Substitutions in an antibody Fv against a Shewanella woodyi DUF4274 protein

The surface covered by this antibody Fv was a patch of helices and loops on a DUF4274 domain-containing protein from Shewanella woodyi, where aromatic and aliphatic side chains lay among acidic ones. All structures and changes in binding were predicted by computation, and none was checked by measurement.

Target sequence: MNQYKFIEMICYELEDHDEAISLVKTLDSSALLYELLDHYNWDDGFGVPIAVANHPCCEVAIAQKLYWLAAADYWYESEEEVNIYNKEHFNFSKLISQRLLAGYYEVGSLSHAEYFSQVQLYKFKKQGFPDVFYQPVVGTKSKQHRQP

Starting binder: VH: QVQLPESGPRLVKPSETLSLTCSVSGESISNSKYAWTWIRQHPGKGLEWIGNIYYTGSTDYSPSLKTRLTISIDTSKNQFYLRLNSATAADTAVYYCARGRIRRLSLDLYVHSLDVWGQGTTVTVSS VL: DIVMTQSPLSLPVTPGEPASISCRSSQSRLEPGLGILVDWYLQKPGQSPQLLIYLNSVRFSGVPDRFSGSGSGTYFTLKISRVEAEDVGVYYCMQGINDSITFGQGTKVEIK

Modelled complex:
């Protein structure tokens, strides 16, 4: 089966979240994970995003994309109490933030850059907002392996 | 199987209120997956978005029409409505209702795709 | 507001030939994490519009595979690999992010 068809199933066809998570695990390239995130409906919950974050092919570029799609910056230095309504968002934001800060993911073949205005970039630098969250990721022609 | 017939007066006098009804059949209008949308098309022109309503009663309005526009919903009748006050000849158009499938593509962003359309009804604003 | 600009506005075609329609957005993105995402609609003569492609590239149910969409940033394309007589009508691109929906002007495709 065409792996792009699996993305269509995950994002548009399957109603069973556990089946969607299982199908993510069968994807065999970082490019497919990256493409999946352009189509994923976050109303379906954090199960698929977690599966992408845990996927062996996940790279820094994918993790940075996840960080912003999930609005994980909401929790940066936040004092908001965690409750039953926001705990999944908090837990995912913590996971992806901590992994990016720790260098858990490797730079691979993918590039990724979030768009920010010059004012936003200046504020990030002045606040000490971690570079790994917002600085462009430049991919390489060959996959590099990083130690955890 | 989902159908969205539009109904209402086909002739409206200038300064009067243009009022249309969209009747949803084949599914419940009370569904968080969808927005209920009005679009119009002026004679010989392209499509123009008017506004959305959600089953909660929340609305999104086109900035150009916002001051004259009211969209409302009655979930018990499975209908939503368009009211456009102070009609002018510039409001002459074919009016469509549509179902917008909502997808949340990030925690801050969602998109609409208009996957079911009504047949359209022509409204003429003329003396 | 995001302005969607289509090109060409009129596209005469011969059946069996490919066709390509472009759409440009006035902005490359609204928020971090997502670029502009475009739908394509076809309004056949005397009919209501119908959804063909959503999220830049995903074919809607029942849409033939001769239709394909692509694009990113500010530039988006609908392609028909082999035009058929039933493909005539006006094609619209659309963006529908958050509380705003904007259509392109339309591209009229007709048999020459």
């Amino acid at each position: 089966m065409n792996q792009y068809k699996f993305i269509e199933m995950i994002c548009y066809e399957l109603e069973d979240h556990d089946e969607a998570i299982s199908l993510v695990k069968t994807l065999d390239s970082s490019a497919l994970l990256y493409e999946l995130l352009d189509h994923y409906n976050w109303d379906d919950g954090f199960g698929v995003p977690i599966a992408v974050a845990n996927h062996p092919c996940c790279e820094v570029a994918i993790a940075q994309k996840l960080y912003w799609l999930a609005a994980a910056d909401y929790w940066y230095e936040s004092e908001e109490e965690v409750n039953i309504y926001n705990k999944e968002h908090f837990n995912f934001s913590k996971l992806i933030s901590q992994r990016l800060l720790a260098g858990y993911y490797e730079v691979g073949s993918l590039s990724h850059a979030e768009y920010f205005s010059q004012v936003q970039l200046y504020k990030f630098k002045k606040q000490g907002f971690p570079d790994v969250f917002y600085q462009p990721v430049v991919g390489t022609k060959s996959k590099q392996h990083r130690q955890p | 199987q989902v159908q969205l017939p539009e109904s209402g007066p086909r002739l409206v006098k200038p300064s009067e209120t243009l009022s249309l009804t969209c009747s949803v059949s084949g599914e419940s209008i009370s569904n968080s997956k969808y927005a209920w949308t009005w679009i119009r098309q002026h004679p010989g022109k392209g499509l123009e978005w008017i506004g959305n309503i959600y089953y909660t009663g929340s609305t999104d309005y086109s900035p150009s029409l916002k001051t004259r526009l009211t969209i409302s919903i009655d979930t018990s009748k499975n209908q939503f409505y368009l009211r456009l006050n102070s009609a002018t000849a510039a409001d002459t158009a074919v009016y469509y209702c549509a179902r917008g499938r909502i997808r949340r593509l990030s925690l801050d962003l969602y998109v609409h795709s208009l996957d079911v359309w009504g047949q359209g009804t022509t409204v003429t604003v003329s003396s | 507001d995001i302005v969607m600009t289509q090109s060409p506005l009129s596209l005469p075609v011969t059946p069996g030939e490919p066709a390509s329609i472009s759409c440009r957005s006035s902005q490359s993105r609204l928020e971090p994490g997502l670029g502009i995402l475009v739908d394509w609609y076809l309004q056949k003569p005397g009919q209501s519009p119908q959804l063909l492609i959503y999220l830049n590239s995903v074919r809607f149910s029942g849409v033939p595979d001769r239709f394909s969409g692509s694009g990113s940033g500010t530039y988006f394309t609908l392609k028909i690999s082999r035009v058929e007589a039933e493909d005539v009508g006006v094609y619209y691109c659309m963006q529908g992010i958050n509380d705003s929906i904007t259509f392109g002007q339309g591209t009229k495709v007709e048999i020459k």

Numbering runs sequentially along each chain. Binder residues are marked heavy or light, and all others belong to the target. In the starting model, heavy CDR-H3 reached Asn41, Trp42, Asp43 and Leu69, light CDR-L1 covered Trp68 and Glu114 through Phe116, and light CDR-L2 rested against Tyr12. Each trial modified the best design so far, called the reference.

Trial 1 changed heavy Arg103 to Lys, heavy Leu105 to Glu and heavy Asp108 to Pro. The arginine had lain against Tyr12 and Asn41, the leucine backbone had hydrogen-bonded to Trp42, and the aspartate had grazed Ala71. Compared with the reference, these substitutions produced far looser predicted binding. The variant could not be placed reliably on the target. Glutamate may have been repelled by the acidic surroundings, or proline may have distorted the loop.

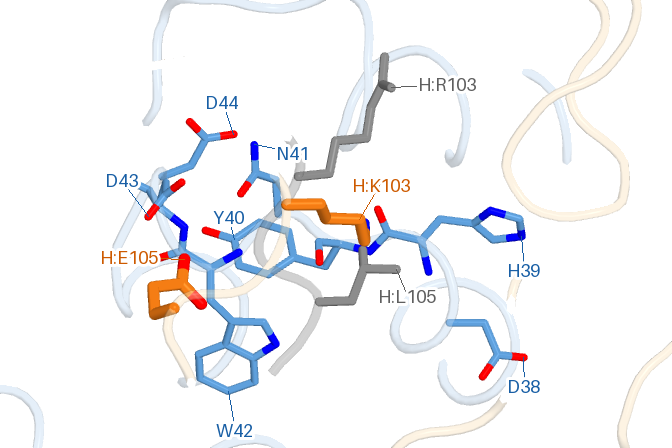
Heavy Leu105 to Glu and heavy Arg103 to Lys are overlaid on the reference pose near Asp38 through Asp44, with old side chains gray, new ones orange and target residues blue. Dashes in these pictures mark polar contacts in a single prediction; some don't hold up in repeat predictions, and the text doesn't count them.

Trial 2 changed heavy Arg101 to Gln, light Pro32 to Phe and light Leu55 to Met. The arginine had brushed Asn41, the proline had rested on Trp68 and Phe116, and the leucine had met Tyr12. Carrying these substitutions, the modelled complex appeared much less stable than the reference. No dependable structure emerged, so crowding by the phenylalanine ring remained only a possibility.

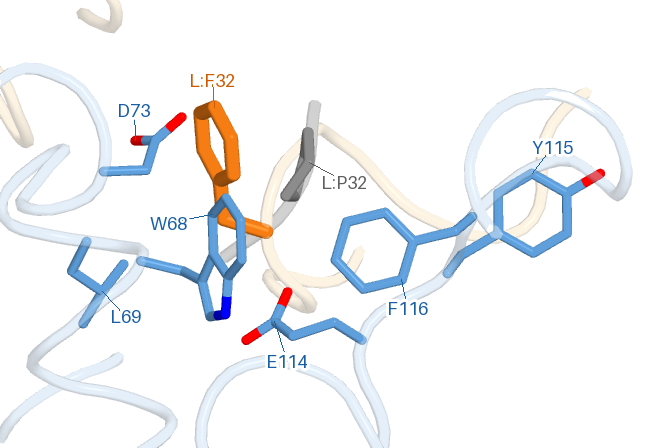
Light Pro32 to Phe is overlaid on the reference pose beside Trp68 and Phe116.

Trial 3 changed heavy Leu107 to Glu, light Arg29 to Pro and light Ser57 to Asp. The leucine had nestled among Trp42, Phe46 and Ala70, its backbone hydrogen-bonded to that of Leu69. The arginine had contacted Tyr115, and the serine had skimmed His39. This variant was predicted to be a far weaker binder than the reference. Its placement was uncertain, but burying a carboxylate among nonpolar side chains was a plausible cost.

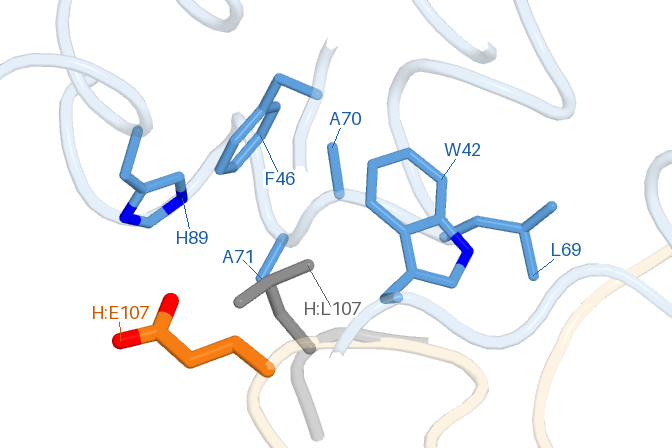
Heavy Leu107 to Glu is overlaid on the reference pose among Trp42, Phe46 and Ala70.

Trial 4 changed heavy Arg104 to Tyr, light Leu37 to Phe and light Leu55 to Ile. The arginine had hydrogen-bonded through its backbone to Asn41 and Trp42, lain against Trp42 and Asp43, and formed a salt bridge with Asp43. Light Leu55 had met Tyr12, while light Leu37 had no consistent partner. These substitutions produced much looser computed binding than the reference. The new contacts could not be established, though tyrosine, lacking a positive charge, could not have kept the salt bridge.

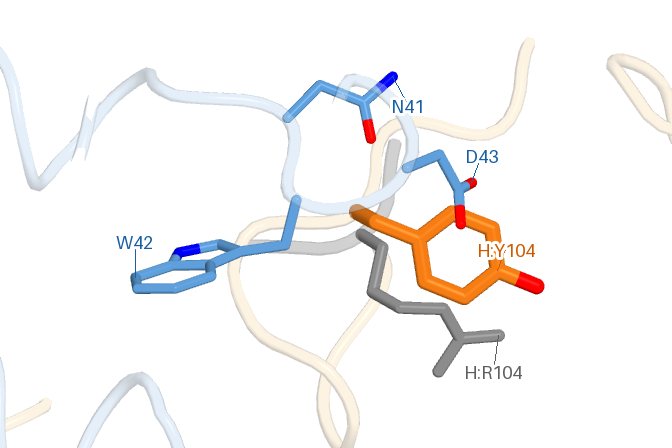
Heavy Arg104 to Tyr is overlaid on the reference pose beside Asn41, Trp42 and Asp43.

Trial 5, still made from the starting design, changed heavy Ser106 to Ala, light Glu31 to Ala and light Pro32 to Arg. The serine had touched Leu69, the proline Trp68 and Phe116, and the glutamate nothing consistently. With these substitutions, the modelled complex appeared more stable, and the variant became the reference. Heavy Ala106 stayed against Leu69, and heavy Leu107 gained contact with His89. Light Arg32 lay along Trp68 and Ala71, hydrogen-bonded to the Trp68 backbone and formed a salt bridge with Asp73. A more positive loop probably suited this acidic region, although no single substitution could be credited.

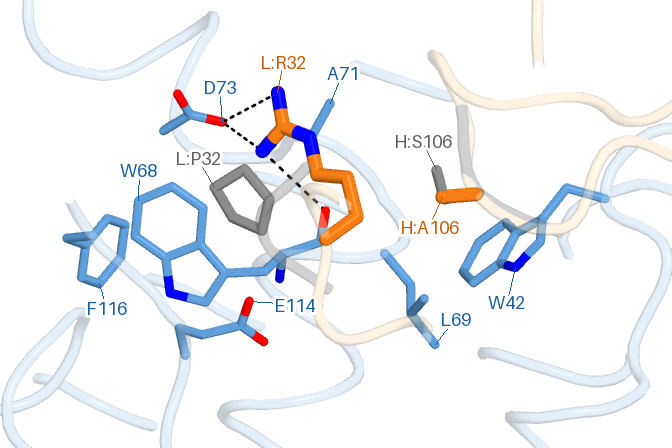
Light Pro32 to Arg and heavy Ser106 to Ala are shown with Trp68, Leu69, Ala71 and Asp73.

Trial 6 changed only heavy Leu105 to Met, where the leucine backbone had hydrogen-bonded to Trp42. The variant was a stronger predicted binder than the reference and replaced it. Methionine settled against His39, and the earlier hydrogen bond was no longer seen. Its flexible, unbranched side chain probably reached the histidine ring more easily.

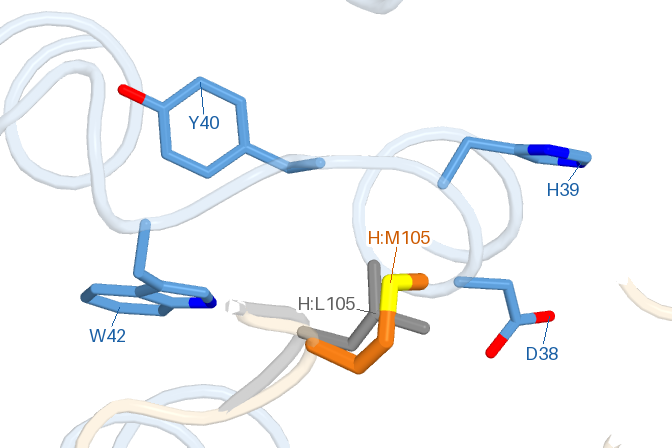
Heavy Leu105 to Met is shown with His39 and Trp42.

Trial 7 changed light Ser28 to Pro and, in the framework, light Tyr54 to Phe. The serine had made no lasting contact, and the tyrosine by then only grazed Tyr12. Compared with the reference, the pair produced tighter predicted binding and was carried forward. Proline now rested on Tyr115 and phenylalanine on Tyr12. The backbones of light Arg32 and light Gly33 gained hydrogen bonds to Glu114 and Lys65, respectively, while heavy Leu107 lost contact with Trp42. Closer nonpolar contact with either target tyrosine, or a better ordered CDR-L1, could have explained the gain.

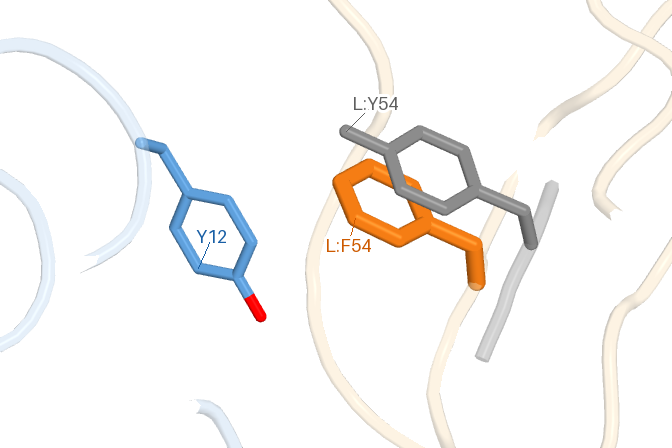
Light Tyr54 to Phe is shown beside Tyr12.

Trial 8 changed heavy Arg104 to Tyr, heavy Ala106 to Leu and light Leu34 to Ile. The arginine had engaged Asn41 through Asp43, and the other two had flanked Leu69. Carrying these substitutions, the modelled complex appeared far less stable than the reference. No trustworthy arrangement was found. Removal of the arginine was again a suspect, as was crowding around Leu69.

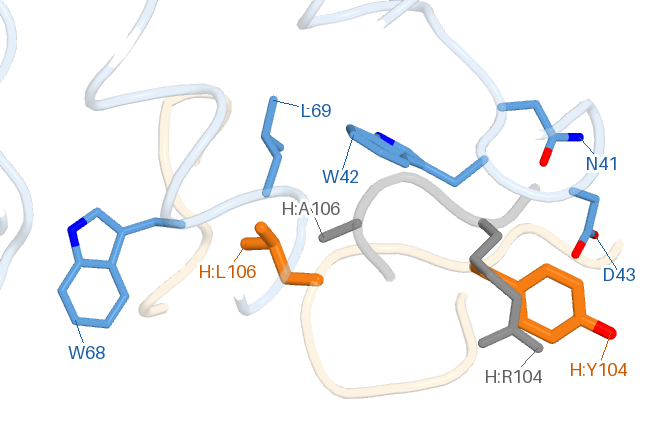
Heavy Arg104 to Tyr and heavy Ala106 to Leu are overlaid on the reference pose near Trp42, Asp43 and Leu69.

Trial 9 changed light Arg32 to Pro and light Phe54 to Tyr. The arginine had engaged Trp68, Ala71, Asp73 and Glu114, and the phenylalanine Tyr12. This variant was computed to be a much weaker binder than the reference. Its contacts were unresolved, but proline offers neither a positive charge nor a backbone amide hydrogen, and either loss could have mattered.

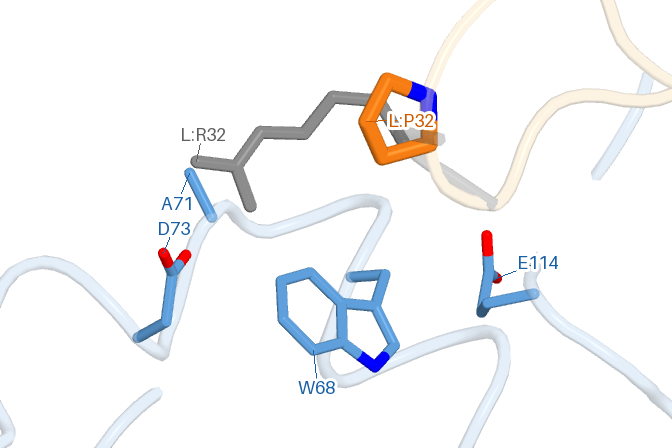
Light Arg32 to Pro is shown with Trp68, Ala71, Asp73 and Glu114.

Trial 10 combined the same change, light Arg32 to Pro, with light Pro28 to Ser, which removed the ring resting on Tyr115. The pair produced far looser predicted binding than the reference. Again no reliable structure emerged. Suspicion fell on the shared substitution, though it was never tested alone.

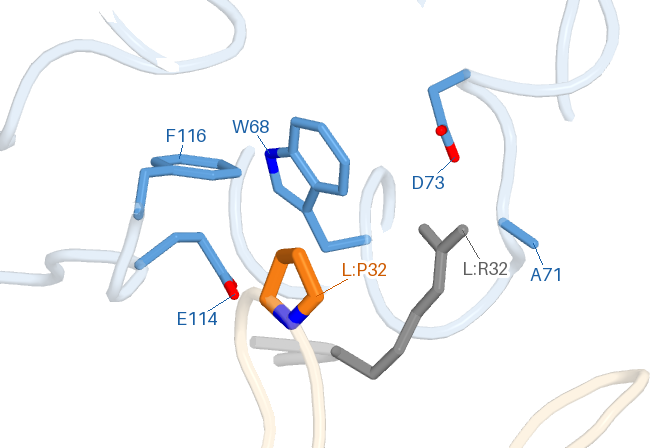
Light Arg32 to Pro is overlaid on the reference pose near Trp68, Asp73, Glu114 and Phe116.

Trial 11 changed heavy Met105 to Glu, heavy Ala106 to Tyr and light Leu34 to Asp. The methionine had touched His39, and the others Leu69. The variant was predicted to be a far weaker binder than the reference. Its position on the target was unclear. Carboxylates in place of nonpolar contacts, or a large ring in place of a methyl group, may have been responsible.

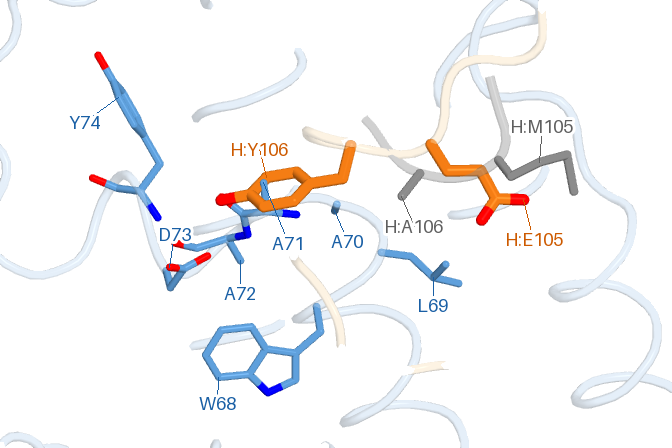
Heavy Met105 to Glu and heavy Ala106 to Tyr are overlaid on the reference pose with Trp68 through Tyr74.

Trial 12 changed heavy Arg103 to Tyr and light Gly33 to Glu. The arginine had only brushed Tyr12 and Asn41, whereas the glycine backbone had hydrogen-bonded to Lys65 and Glu114. With this pair, the modelled complex appeared much less stable than the reference. Tyrosine skimmed Asn41, glutamate found no regular partner, and light Arg32 lost its bond to Glu114, although heavy Leu107 regained Trp42. An acidic side chain in place of glycine probably disturbed the close approach of CDR-L1.

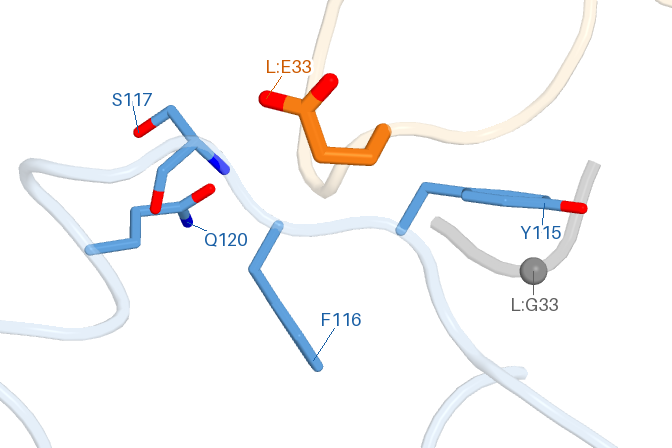
Light Gly33 to Glu is shown near Tyr115, Phe116, Ser117 and Gln120, with the reference binder overlaid on the new pose.

Trial 13 changed light Arg32 to Lys and light Leu55 to Val. The arginine had contacted Trp68, Ala71, Asp73 and Glu114, and the leucine Tyr12. These substitutions produced tighter predicted binding, and the variant became the reference. Lysine kept only the backbone hydrogen bond to Glu114, while valine lightly touched Tyr12, Asp38 and His39. These sparser contacts did not explain the gain, but they suggested that the Asp73 salt bridge was dispensable.

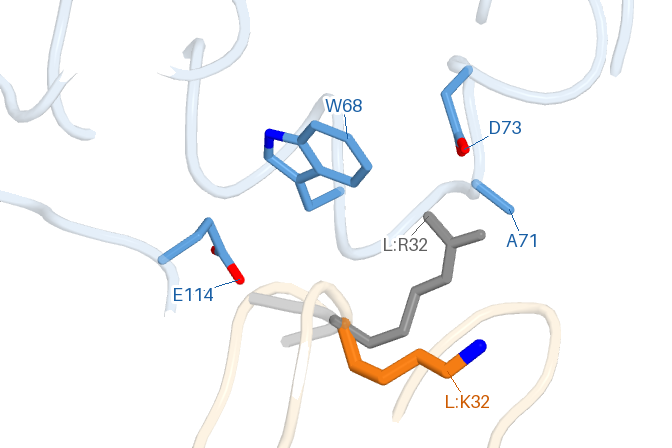
Light Arg32 to Lys is shown with Trp68, Ala71, Asp73 and Glu114.

Trial 14 changed heavy Arg104 to Lys and light Ala31 to Asn. The arginine had held Asn41 through Asp43. The alanine had by then settled against Trp68 and Phe116, its backbone hydrogen-bonded to that of Tyr115. Carrying this pair, the modelled complex appeared far less stable than the reference. Lysine preserved the arginine's contacts except for the Asp43 salt bridge, while asparagine merely grazed Glu114. Lysine may have been too short, or asparagine too large and polar for the aromatic niche.

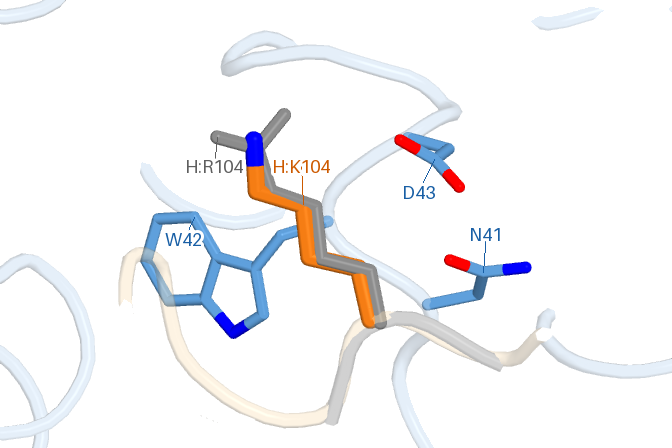
Heavy Arg104 to Lys is shown with Asn41, Trp42 and Asp43.

The best design overall came from trial 13. It carried Met105 and Ala106 in the heavy chain, and Pro28, Ala31, Lys32, Phe54 and Val55 in the light chain. Its interface was modelled with confidence, and its predicted binding was far stronger than that of the starting design.

Final binder: VH: QVQLPESGPRLVKPSETLSLTCSVSGESISNSKYAWTWIRQHPGKGLEWIGNIYYTGSTDYSPSLKTRLTISIDTSKNQFYLRLNSATAADTAVYYCARGRIRRMALDLYVHSLDVWGQGTTVTVSS VL: DIVMTQSPLSLPVTPGEPASISCRSSQPRLAKGLGILVDWYLQKPGQSPQLLIFVNSVRFSGVPDRFSGSGSGTYFTLKISRVEAEDVGVYYCMQGINDSITFGQGTKVEIK

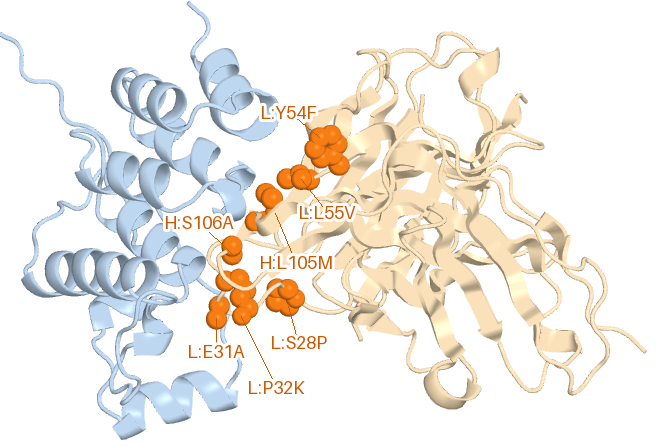
The whole final complex is shown with the target pale blue, the binder pale orange and the side chains that differ from the start as orange spheres.

For this target, the predictions favored a CDR-H3 with heavy Arg104 paired to Asp43, flexible heavy Met105 against His39, small heavy Ala106 against Leu69, and nonpolar heavy Leu107 among Phe46, Ala70, Ala71 and His89. In CDR-L1 they favored nonpolar light Pro28, light Leu30, light Ala31 and light Leu34 over Trp68, Leu69, Tyr115 and Phe116, with a basic residue at light position 32 and glycine at light position 33 offering their backbones to Glu114. Light Phe54 supplied an aromatic partner for Tyr12. The predictions disfavored designs that added acidic side chains at the interface, replaced heavy Arg104, put bulky residues at heavy position 106, enlarged light Ala31 or light Gly33, or returned proline to light position 32. Only heavy Met105 was tested alone, so the other preferences remained inferences from contacts and combined substitutions.